Side-chain replacements in an antibody Fv against a thiamine-binding protein domain

The target was a thiamine-binding protein domain-containing protein from the PVC group.

Target sequence: MIIQAEVSFYPLRTEAVGIEVNRFLTSLRQSGLQVQTGSMSSRITGELAEVFAALTDAFSEVAVHSEGVLVVKASNACPPAGD

Starting Fv, numbered sequentially along each chain: VH: QVQLVQSGAEVKKPGSSVKVSCKASGGDFISYNLGWVRQAPGQGLEWVGSVNTLTGRPNYARKFQGRVTITADKSSNIAYMELTSLRFEDTAVYYCARYEGIINEKEQKYYLGPMAVWGQGTTVTVSS VL: QSALTQPPSASGSPGQSVTISCTGTYNDVGYYNYVSWYQQHAGKVPKLMIFEVSKRPSGVPDRFSGSKSGNTASLTVSGLQAEDEADYYCSSRASSGRYYVFGGGTKLTVL

Predicted structure:
């Protein structure tokens, strides 16, 4: 089942906000899923299990170093756009 | 300029294991996914697996699940592929390669694309 | 097993055009633009020739072109030259990008 997920990661209690956000994005970009980056959030599209595995990996990587909030909005109602 | 330099040729007995290294120079090691591809004599290219160089998370082709371990040491910029319980059919050239990130600026999309940078290959021969 | 099907061989005379097909699933070829093509001369490492279906990396001659229709991608080599004699592999990503897959390869012979 292909889904779209809009995700936002908010590092907490750190002065290295940009570094931690970039670390989160770097992990997502290596997942093989398409990552569409907006100013306030990122959108990823893929198989349900793969999307959440990628999110698990990305959050786990940053959570070792800092506290944070991950917000995920996932939907199966919007089929992926073509290129 | 990114370069991938692999360890030297190996001759192994059936039932043993081999660990091939791939040292990346140039570029930012943790920004790129790395893959492993093998090619038996006279045969086609076969994907073995890949590793997220930041998190260390591997993905393995089903055929190799349970026999292969792919790791990345981001402190040294070296990735490894270890294959255990070697058989004669594991005789092949093993390549590491770096995936190219593809950016579509019109849609602001990023995805992993093809393997654009290849190591020189490591010949592994399994013989008695 | 390969999810991408290529003919095992292709041939042409110098100056002609040759097209090599690569057929997969809707998700692997038809919907997403993940198809790439690699050239491999005997004893050499593979070289990326086409990515994102039809794009050429810097340094690849424009006589190499790629396209797709439905679930079949195609590599076209026009103005065929002796040095084009090589094995050609298509590739794509499967399972929403988690896996990488190669076609079985096509041996291109220049007559």
């Amino acid at each position: 089942m292909i889904i779209q997920a809009e995700v936002s990661f908010y590092p907490l209690r750190t002065e290295a906000v940009g570094i931690e956000v970039n670390r989160f994005l770097t992990s997502l970009r290596q997942s093989g899923l398409q990552v569409q980056t907006g100013s306030m959030s990122s959108r990823i599209t893929g198989e349900l299990a793969e999307v959440f595995a990628a999110l698990t990996d990305a959050f786990s990587e940053v959570a070792v170093h800092s506290e944070g909030v991950l917000v995920v909005k996932a939907s199966n109602a919007c089929p992926p756009a073509g290129d | 300029q990114v370069q991938l330099v692999q360890s030297g040729a190996e001759v192994k007995k059936p039932g043993s294991s081999v660990k091939v290294s791939c040292k990346a120079s140039g570029g930012d090691f943790i920004s790129y996914n790395l893959g492993w591809v093998r090619q038996a004599p006279g045969q086609g290219l076969e994907w073995v697996g890949s590793v997220n160089t930041l998190t260390g998370r591997p993905n393995y082709a089903r055929k190799f699940q349970g026999r292969v371990t792919i790791t990345a040491d981001k402190s040294s910029n070296i990735a490894y592929m270890e294959l255990t319980s070697l058989r004669f059919e594991d005789t092949a050239v093993y390549y590491c390669a770096r995936y190219e990130g593809i950016i579509n600026e019109k849609e602001q999309k990023y995805y992993l694309g093809p393997m654009a940078v290849w190591g020189q290959g490591t010949t592994v021969t399994v013989s008695s | 097993q390969s999810a991408l099907t290529q003919p095992p061989s292709a041939s042409g005379s110098p100056g002609q055009s040759v097209t090599i097909s690569c057929t997969g699933t809707y998700n692997d070829v038809g919907y997403y633009n993940y198809v790439s093509w690699y050239q491999q001369h005997a004893g050499k490492v593979p070289k990326l020739m086409i990515f994102e279906v039809s794009k050429r990396p810097s340094g690849v001659p424009d006589r190499f072109s790629g396209s797709k229709s439905g679930n079949t991608a195609s590599l076209t080599v026009s103005g065929l030259q002796a040095e084009d004699e090589a094995d050609y592999y298509c590739s794509s990503r499967a399972s929403s990008g988690r896996y990488y897959v190669f076609g079985g390869g096509t041996k291109l012979t220049v007559l």

Every structure and outcome here was computed, and none was measured.

Round 1 tried light-chain Tyr31→Arg in CDR-L1, which left predicted affinity about as it was. The tyrosine had rested against target Ala81 and Gly82 and hydrogen-bonded to the Ala81 backbone, whereas arginine only grazed Pro80 and Ala81. This hold on the target's tail was apparently worth little. The starting design remained the current lead.

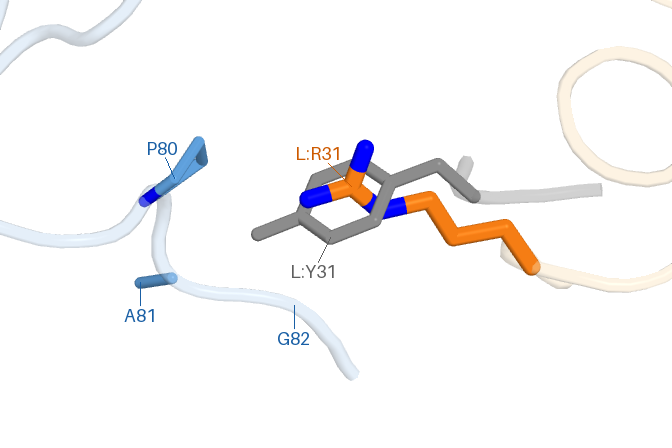
Light-chain Tyr31→Arg beside target Pro80, Ala81 and Gly82, with the old side chain gray, the new one orange and target residues blue. In every panel, a dashed line is a polar contact in that particular model; the discussion ignores those that don't recur across predictions.

Round 2 combined heavy-chain Asn52→Ile, Gln108→Glu and Lys109→Tyr with light-chain Gly97→Asn. The variant was predicted to bind worse and was dropped. It gave no reliable pose, but heavy-chain Asn52 in CDR-H2 had hydrogen-bonded to the backbone of target Ser27, which an isoleucine side chain cannot do. That was one possible cost among four changes.

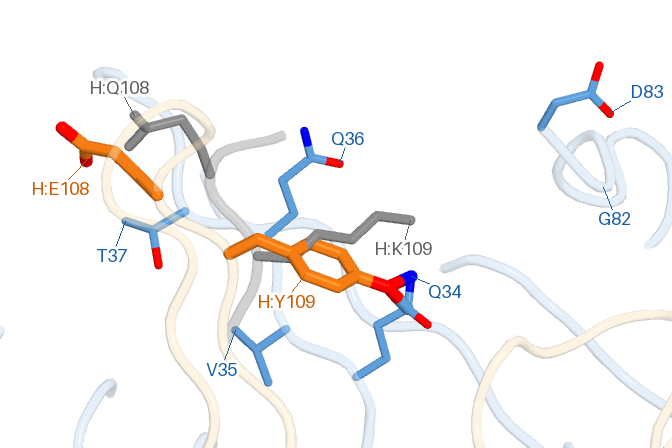
Heavy-chain Lys109→Tyr and Gln108→Glu beside target Gln34 through Thr37.

In round 3, heavy-chain Leu54→Phe and Glu107→Leu with light-chain Arg98→Tyr were predicted to give much weaker binding, so the current lead stood. Heavy-chain Leu54 had fitted against target Thr26, Ser27 and Glu61, and light-chain Arg98 had formed a salt bridge with target Glu50. Added bulk or lost charge may have hurt, but the new complex was too uncertain to tell.

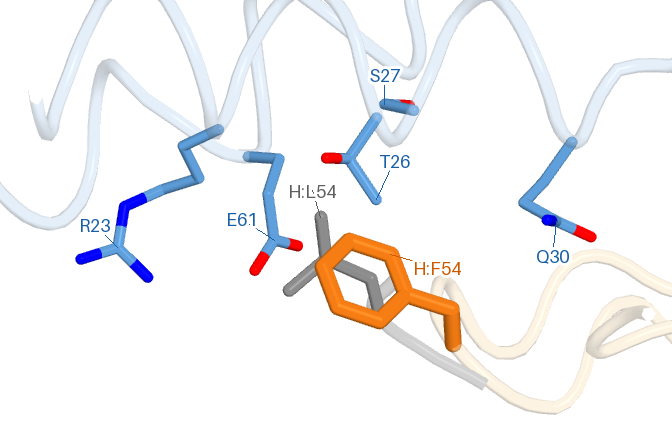
Heavy-chain Leu54→Phe among target Thr26, Ser27, Gln30 and Glu61.

Round 4 joined heavy-chain Leu112→Gln to light-chain Gly97→Thr and Arg98→His. The computed verdict was beneficial, and this became the current lead. In CDR-H3, Gln112 kept leucine's contact with target Gly32 but let go of Gln30. In CDR-L3, Thr97 supplied a side chain to lean on target Glu47, while His98 lay against target Leu33 and Glu50 without the salt bridge.

Nearby hydrogen bonds shifted too. Heavy-chain Asn33 gained one to target Gln30, heavy-chain Asn52 switched from the target's Ser27 backbone to that of Gln30, and heavy-chain Thr53 lost its backbone bond to that glutamine. Light-chain Arg93 gained a bond to the target Gly32 backbone. No single replacement could be credited.

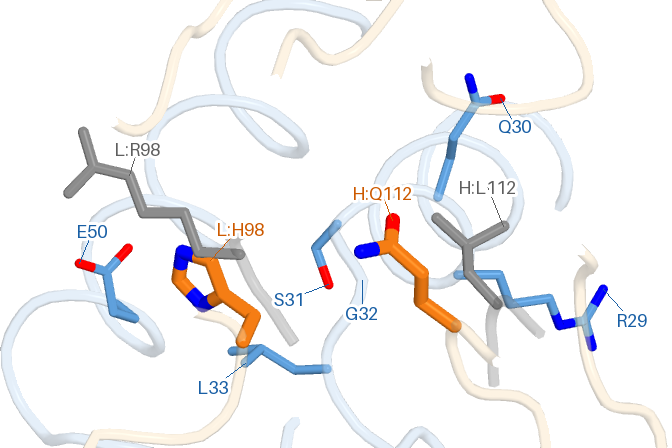
Light-chain Arg98→His and heavy-chain Leu112→Gln with target Arg29 through Leu33 and Glu50.

Round 5 introduced heavy-chain Ile30→Gly, Leu54→Val and Tyr111→Leu, which sharply weakened predicted affinity and were discarded. No dependable structure emerged. All three shrank side chains at contact positions, facing target Gln30, Ser27 and Gln34 respectively, so poorer packing or a looser CDR-H1 seemed plausible.

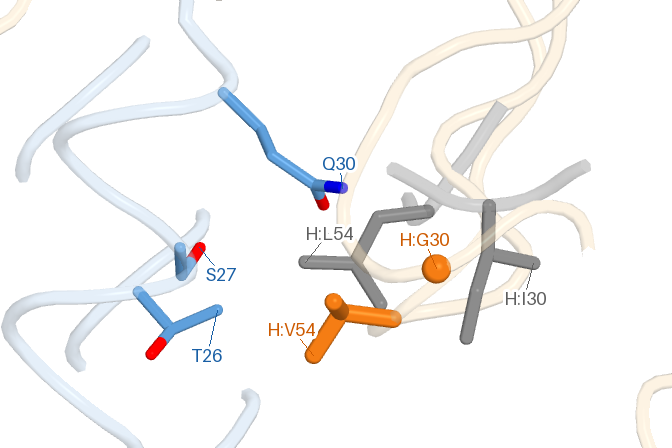
Heavy-chain Leu54→Val and Ile30→Gly near target Thr26, Ser27 and Gln30.

Round 6 made heavy-chain Ile30→Leu, Tyr32→Asp and Asn104→Gly plus light-chain Tyr99→Gln. This variant was expected to bind far worse and was not kept. Heavy-chain Ile30 had bonded to target Gln30 through its backbone, and the neighboring Tyr32 had just brushed it; the other two had no persistent contact. With the variant's placement unresolved, these sparse contacts did not explain the loss.

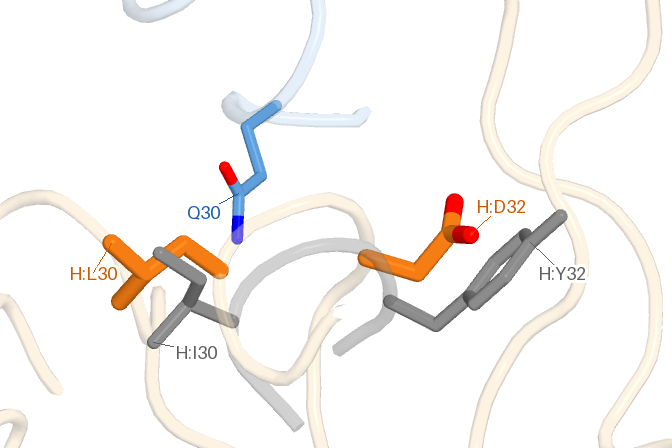
Heavy-chain Ile30→Leu and Tyr32→Asp near target Gln30.

In round 7, heavy-chain Gly101→Gln with light-chain Tyr32→Asn, Arg93→Met and Ala94→Ile was expected to give stronger binding, and all four entered the current lead. Gln101 in CDR-H3 hydrogen-bonded to the backbone of target Arg29, where glycine had offered no lasting contact. On the light chain, Asn32 gave up tyrosine's contact with target Pro80, Met93 lost the bond to target Gly32, and position 94 stayed off the target. Unchanged light-chain Ser96 gained a backbone-to-backbone bond with target Glu47. The new bonds may have outweighed the losses, though the four replacements were never separated.

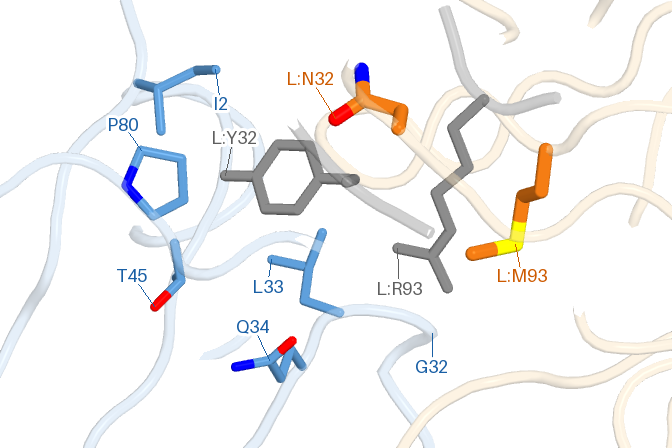
Light-chain Tyr32→Asn and Arg93→Met near target Gly32, Leu33, Gln34 and Pro80.

Round 8 tested heavy-chain Leu54→Ile alone, and the computed verdict was detrimental. Leucine had lain on Thr26 and Ser27 of the target helix. Isoleucine met Gln30 and Glu61 instead, and heavy-chain Thr55 also touched target Glu61. Since the two side chains are isomers, branching closer to the backbone probably fitted this surface less well. Leucine stayed.

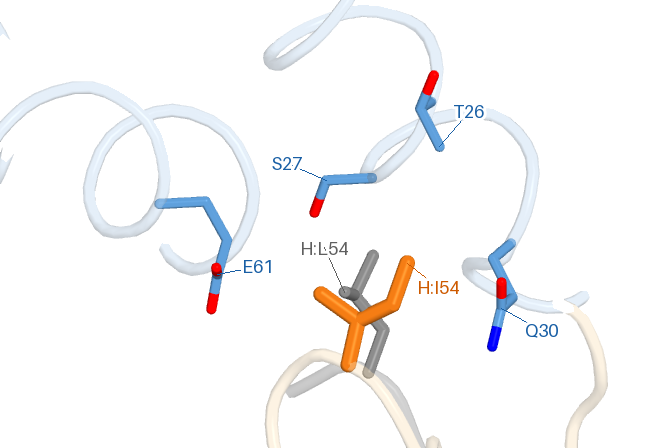
Heavy-chain Leu54→Ile among target Thr26, Ser27, Gln30 and Glu61.

Round 9 brought heavy-chain Asn52→Ser, Lys109→Glu and Tyr110→Lys, which greatly weakened predicted affinity and were set aside. The original residues had engaged the target's Gln30 backbone, Gln36, and Arg29 and Val35, respectively. The new pose was not trustworthy, but serine may have been too short for the hydrogen bond, and lysine would have put a like charge beside target Arg29.

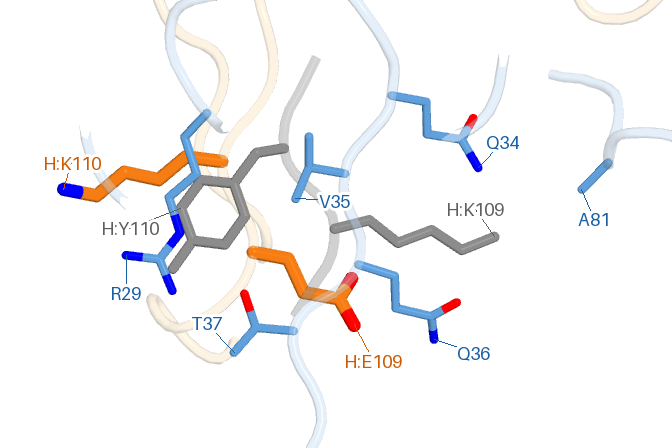
Heavy-chain Tyr110→Lys and Lys109→Glu, laid onto the earlier design's pose, near target Arg29, Val35 and Gln36.

Round 10 combined heavy-chain Asn33→Arg, Gln108→Glu and Lys109→Tyr with light-chain His98→Arg. The modelled interface bound about the same, leaving the current lead unchanged. Heavy-chain Arg33 still held target Gln30, heavy-chain Glu108 kept the backbone pairing with target Thr37, and heavy-chain Tyr109 spread over target Gln34 and Gln36, hydrogen-bonding to the latter. Light-chain Arg98 restored the salt bridge to target Glu50. Meanwhile, heavy-chain Asn52 changed hydrogen-bond partners and heavy-chain Glu107 lost its bond to target Gln36, so gains and losses may have cancelled.

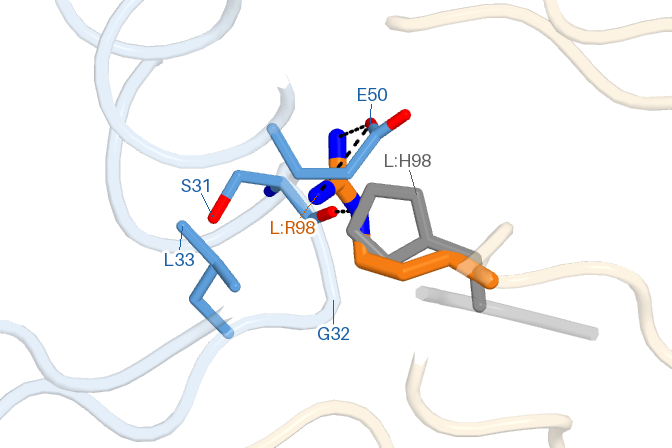
Light-chain His98→Arg with target Ser31, Gly32, Leu33 and Glu50.

In round 11, heavy-chain Thr53→Ile and Asn59→Asp with light-chain Tyr34→Phe were expected to make binding much weaker, and none was retained. The complex could not be modelled with confidence. Isoleucine lacked the hydroxyl with which heavy-chain Thr53 had bonded to target Gln30, and the aspartate would have set a negative charge near target Glu50; either could have contributed. The light-chain tyrosine had made no consistent contact.

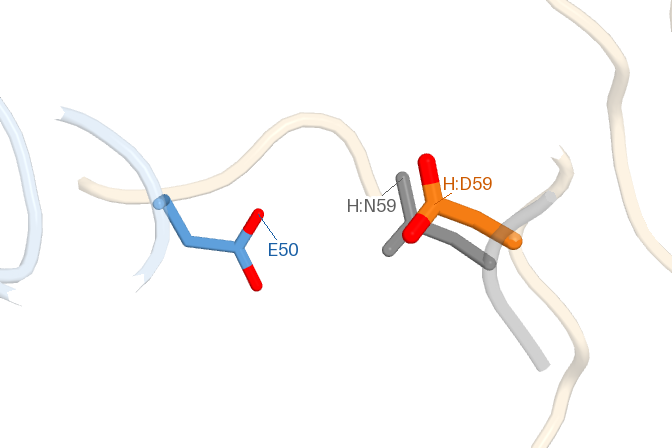
Heavy-chain Asn59→Asp near target Glu50.

Round 12 tried heavy-chain Ile30→Asn, Gln108→Arg and Tyr110→Asp; the prediction was detrimental, and the current lead stood. All three kept their backbone hydrogen bonds, and Asp110 even formed a salt bridge with target Arg29. However, heavy-chain position 108 no longer pressed against target Thr37, nor heavy-chain Tyr111 against target Gln34. The ion pair, along with some new packing elsewhere, apparently did not repay what was lost.

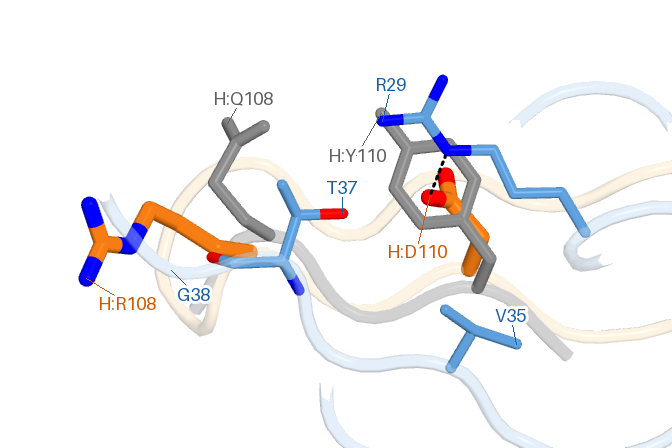
Heavy-chain Tyr110→Asp and Gln108→Arg beside target Arg29, Val35 and Thr37.

Round 13 made light-chain Tyr31→Thr, which left predicted affinity essentially unchanged and was not adopted. In the current lead the tyrosine hydrogen-bonded to the backbone of target Pro80, whereas threonine made no lasting contact. As in round 1, this tail contact looked dispensable.

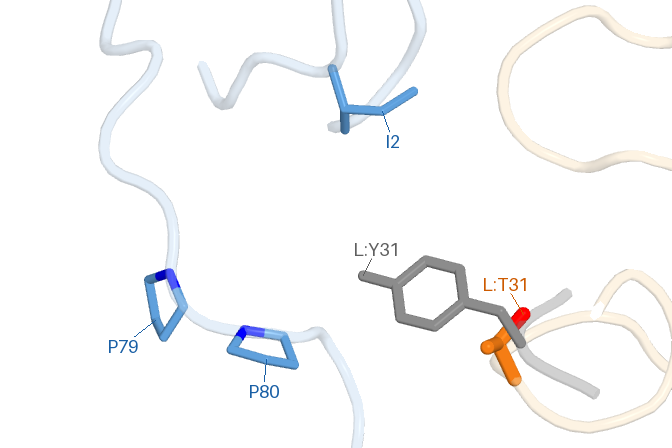
Light-chain Tyr31→Thr near target Ile2, Pro79 and Pro80.

Round 14 isolated heavy-chain Leu54→Phe, and the variant was predicted to bind worse. The ring kept the contacts with target Thr26 and Ser27 and added Glu61, so lost contacts were not the explanation. Taken with the isoleucine result, this suggested a preference for leucine's particular shape, and leucine was again retained.

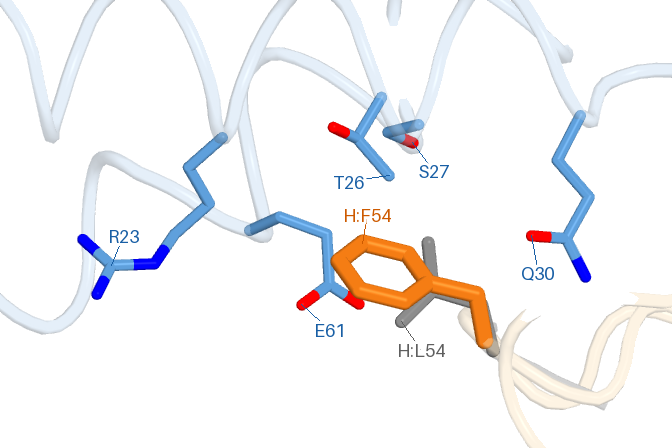
Heavy-chain Leu54→Phe with target Arg23, Thr26, Ser27, Gln30 and Glu61.

In round 15, light-chain Tyr99→Lys in CDR-L3 was predicted to give stronger binding, and the variant became the current lead. Neither residue touched the target steadily, and light-chain His98 lost a hydrogen bond to the target Ser31 backbone, so the contacts did not explain the gain. Longer-range attraction to target Glu47 and Glu50 was one untested possibility.

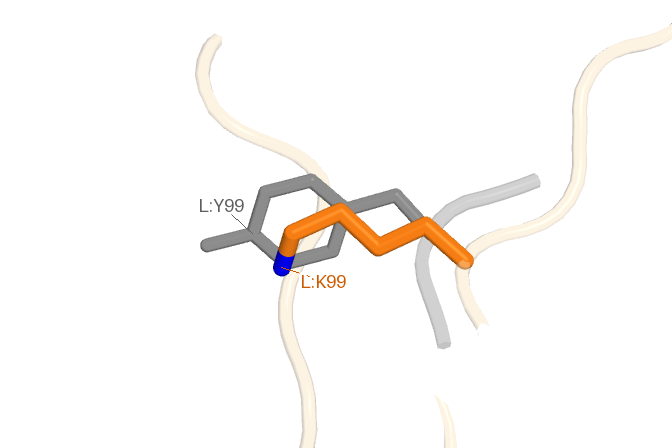
Light-chain Tyr99→Lys, with no target residue close enough to be drawn.

Round 16 combined heavy-chain Ser31→Gly and Thr55→Ile with light-chain Tyr31→Phe and Ser95→Tyr. The computed verdict was strongly detrimental, and the variant was dropped without yielding a credible pose. Light-chain Ser95 had skimmed target Leu33, Gln34 and Thr45, perhaps leaving no room for a ring. Heavy-chain Thr55 had rested on target Asp57, potentially a poor neighbor for a nonpolar isoleucine.

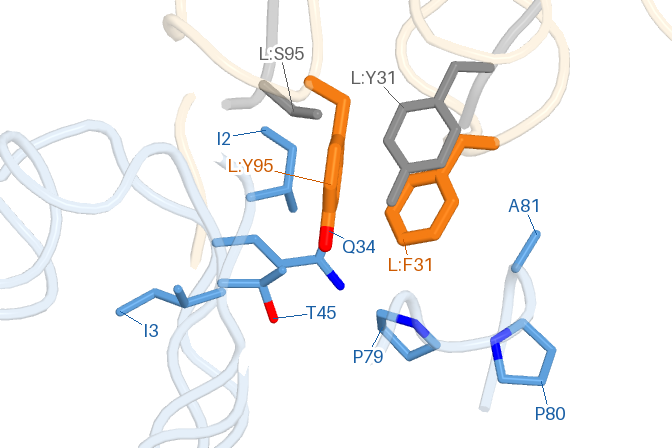
Light-chain Tyr31→Phe and Ser95→Tyr near target Ile2, Gln34, Thr45 and Pro80.

Round 17 made heavy-chain Ser31→Asn and Asn52→Glu with light-chain Thr97→Val, which greatly weakened predicted affinity and were not carried forward. The variant's position on the target was uncertain. Heavy-chain Asn52 had bonded to the target Gln30 backbone, and a charged glutamate could not donate such a bond and might have repelled target Asp57. Valine also removed a hydroxyl beside target Glu47.

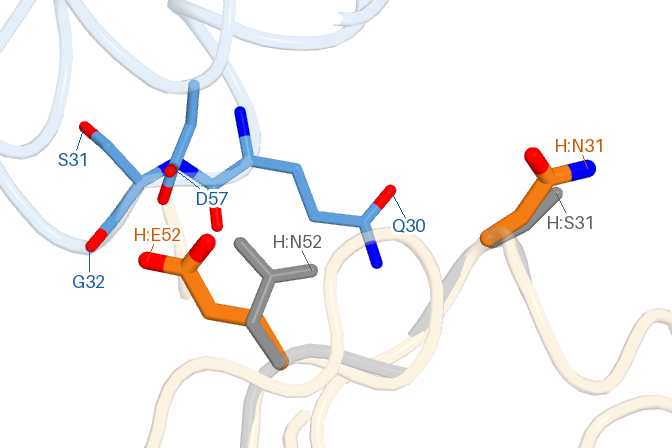
Heavy-chain Asn52→Glu and Ser31→Asn, laid onto the earlier design's pose, near target Gln30, Ser31, Gly32 and Asp57.

The best design overall came from round 15 and was predicted to bind far better than the start, with a confidently modelled interface. It carried heavy-chain Gly101→Gln and Leu112→Gln, and light-chain Tyr32→Asn, Arg93→Met, Ala94→Ile, Gly97→Thr, Arg98→His and Tyr99→Lys.

Final sequence: VH: QVQLVQSGAEVKKPGSSVKVSCKASGGDFISYNLGWVRQAPGQGLEWVGSVNTLTGRPNYARKFQGRVTITADKSSNIAYMELTSLRFEDTAVYYCARYEQIINEKEQKYYQGPMAVWGQGTTVTVSS VL: QSALTQPPSASGSPGQSVTISCTGTYNDVGYNNYVSWYQQHAGKVPKLMIFEVSKRPSGVPDRFSGSKSGNTASLTVSGLQAEDEADYYCSSMISSTHKYVFGGGTKLTVL

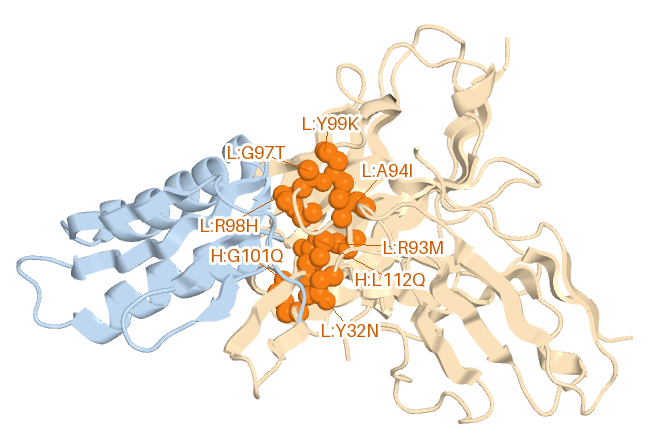
The final complex, with the target pale blue, the binder pale orange and side chains that differ from the start as orange spheres.

The predictions favored a binder that surrounded target Gln30 with hydrogen bonds, from the heavy-chain Ile30 backbone and the polar heavy-chain Asn33, Asn52 and Thr53. Beside these, they preferred leucine at heavy-chain 54, and the best design kept heavy-chain Arg57 paired with target Asp57. Heavy-chain residues 107 to 111 ran along the target's Gln34 to Thr37 strand, largely through backbone bonds, with tyrosines at 110 and 111 covering target Arg29 and Gln34. On the light chain, the favored combination had polar Ser96, Thr97 and His98 facing target Glu47 and Glu50, followed by lysine at 99, while light-chain 31 tolerated both arginine and threonine.

The clearest things to avoid were isoleucine and phenylalanine at heavy-chain 54. Replacing heavy-chain Ile30, Asn52 or Tyr110 always accompanied weaker predicted binding, though only in combination with other changes. An added salt bridge was no guarantee of improvement, since neither variant that gained one displaced the current lead.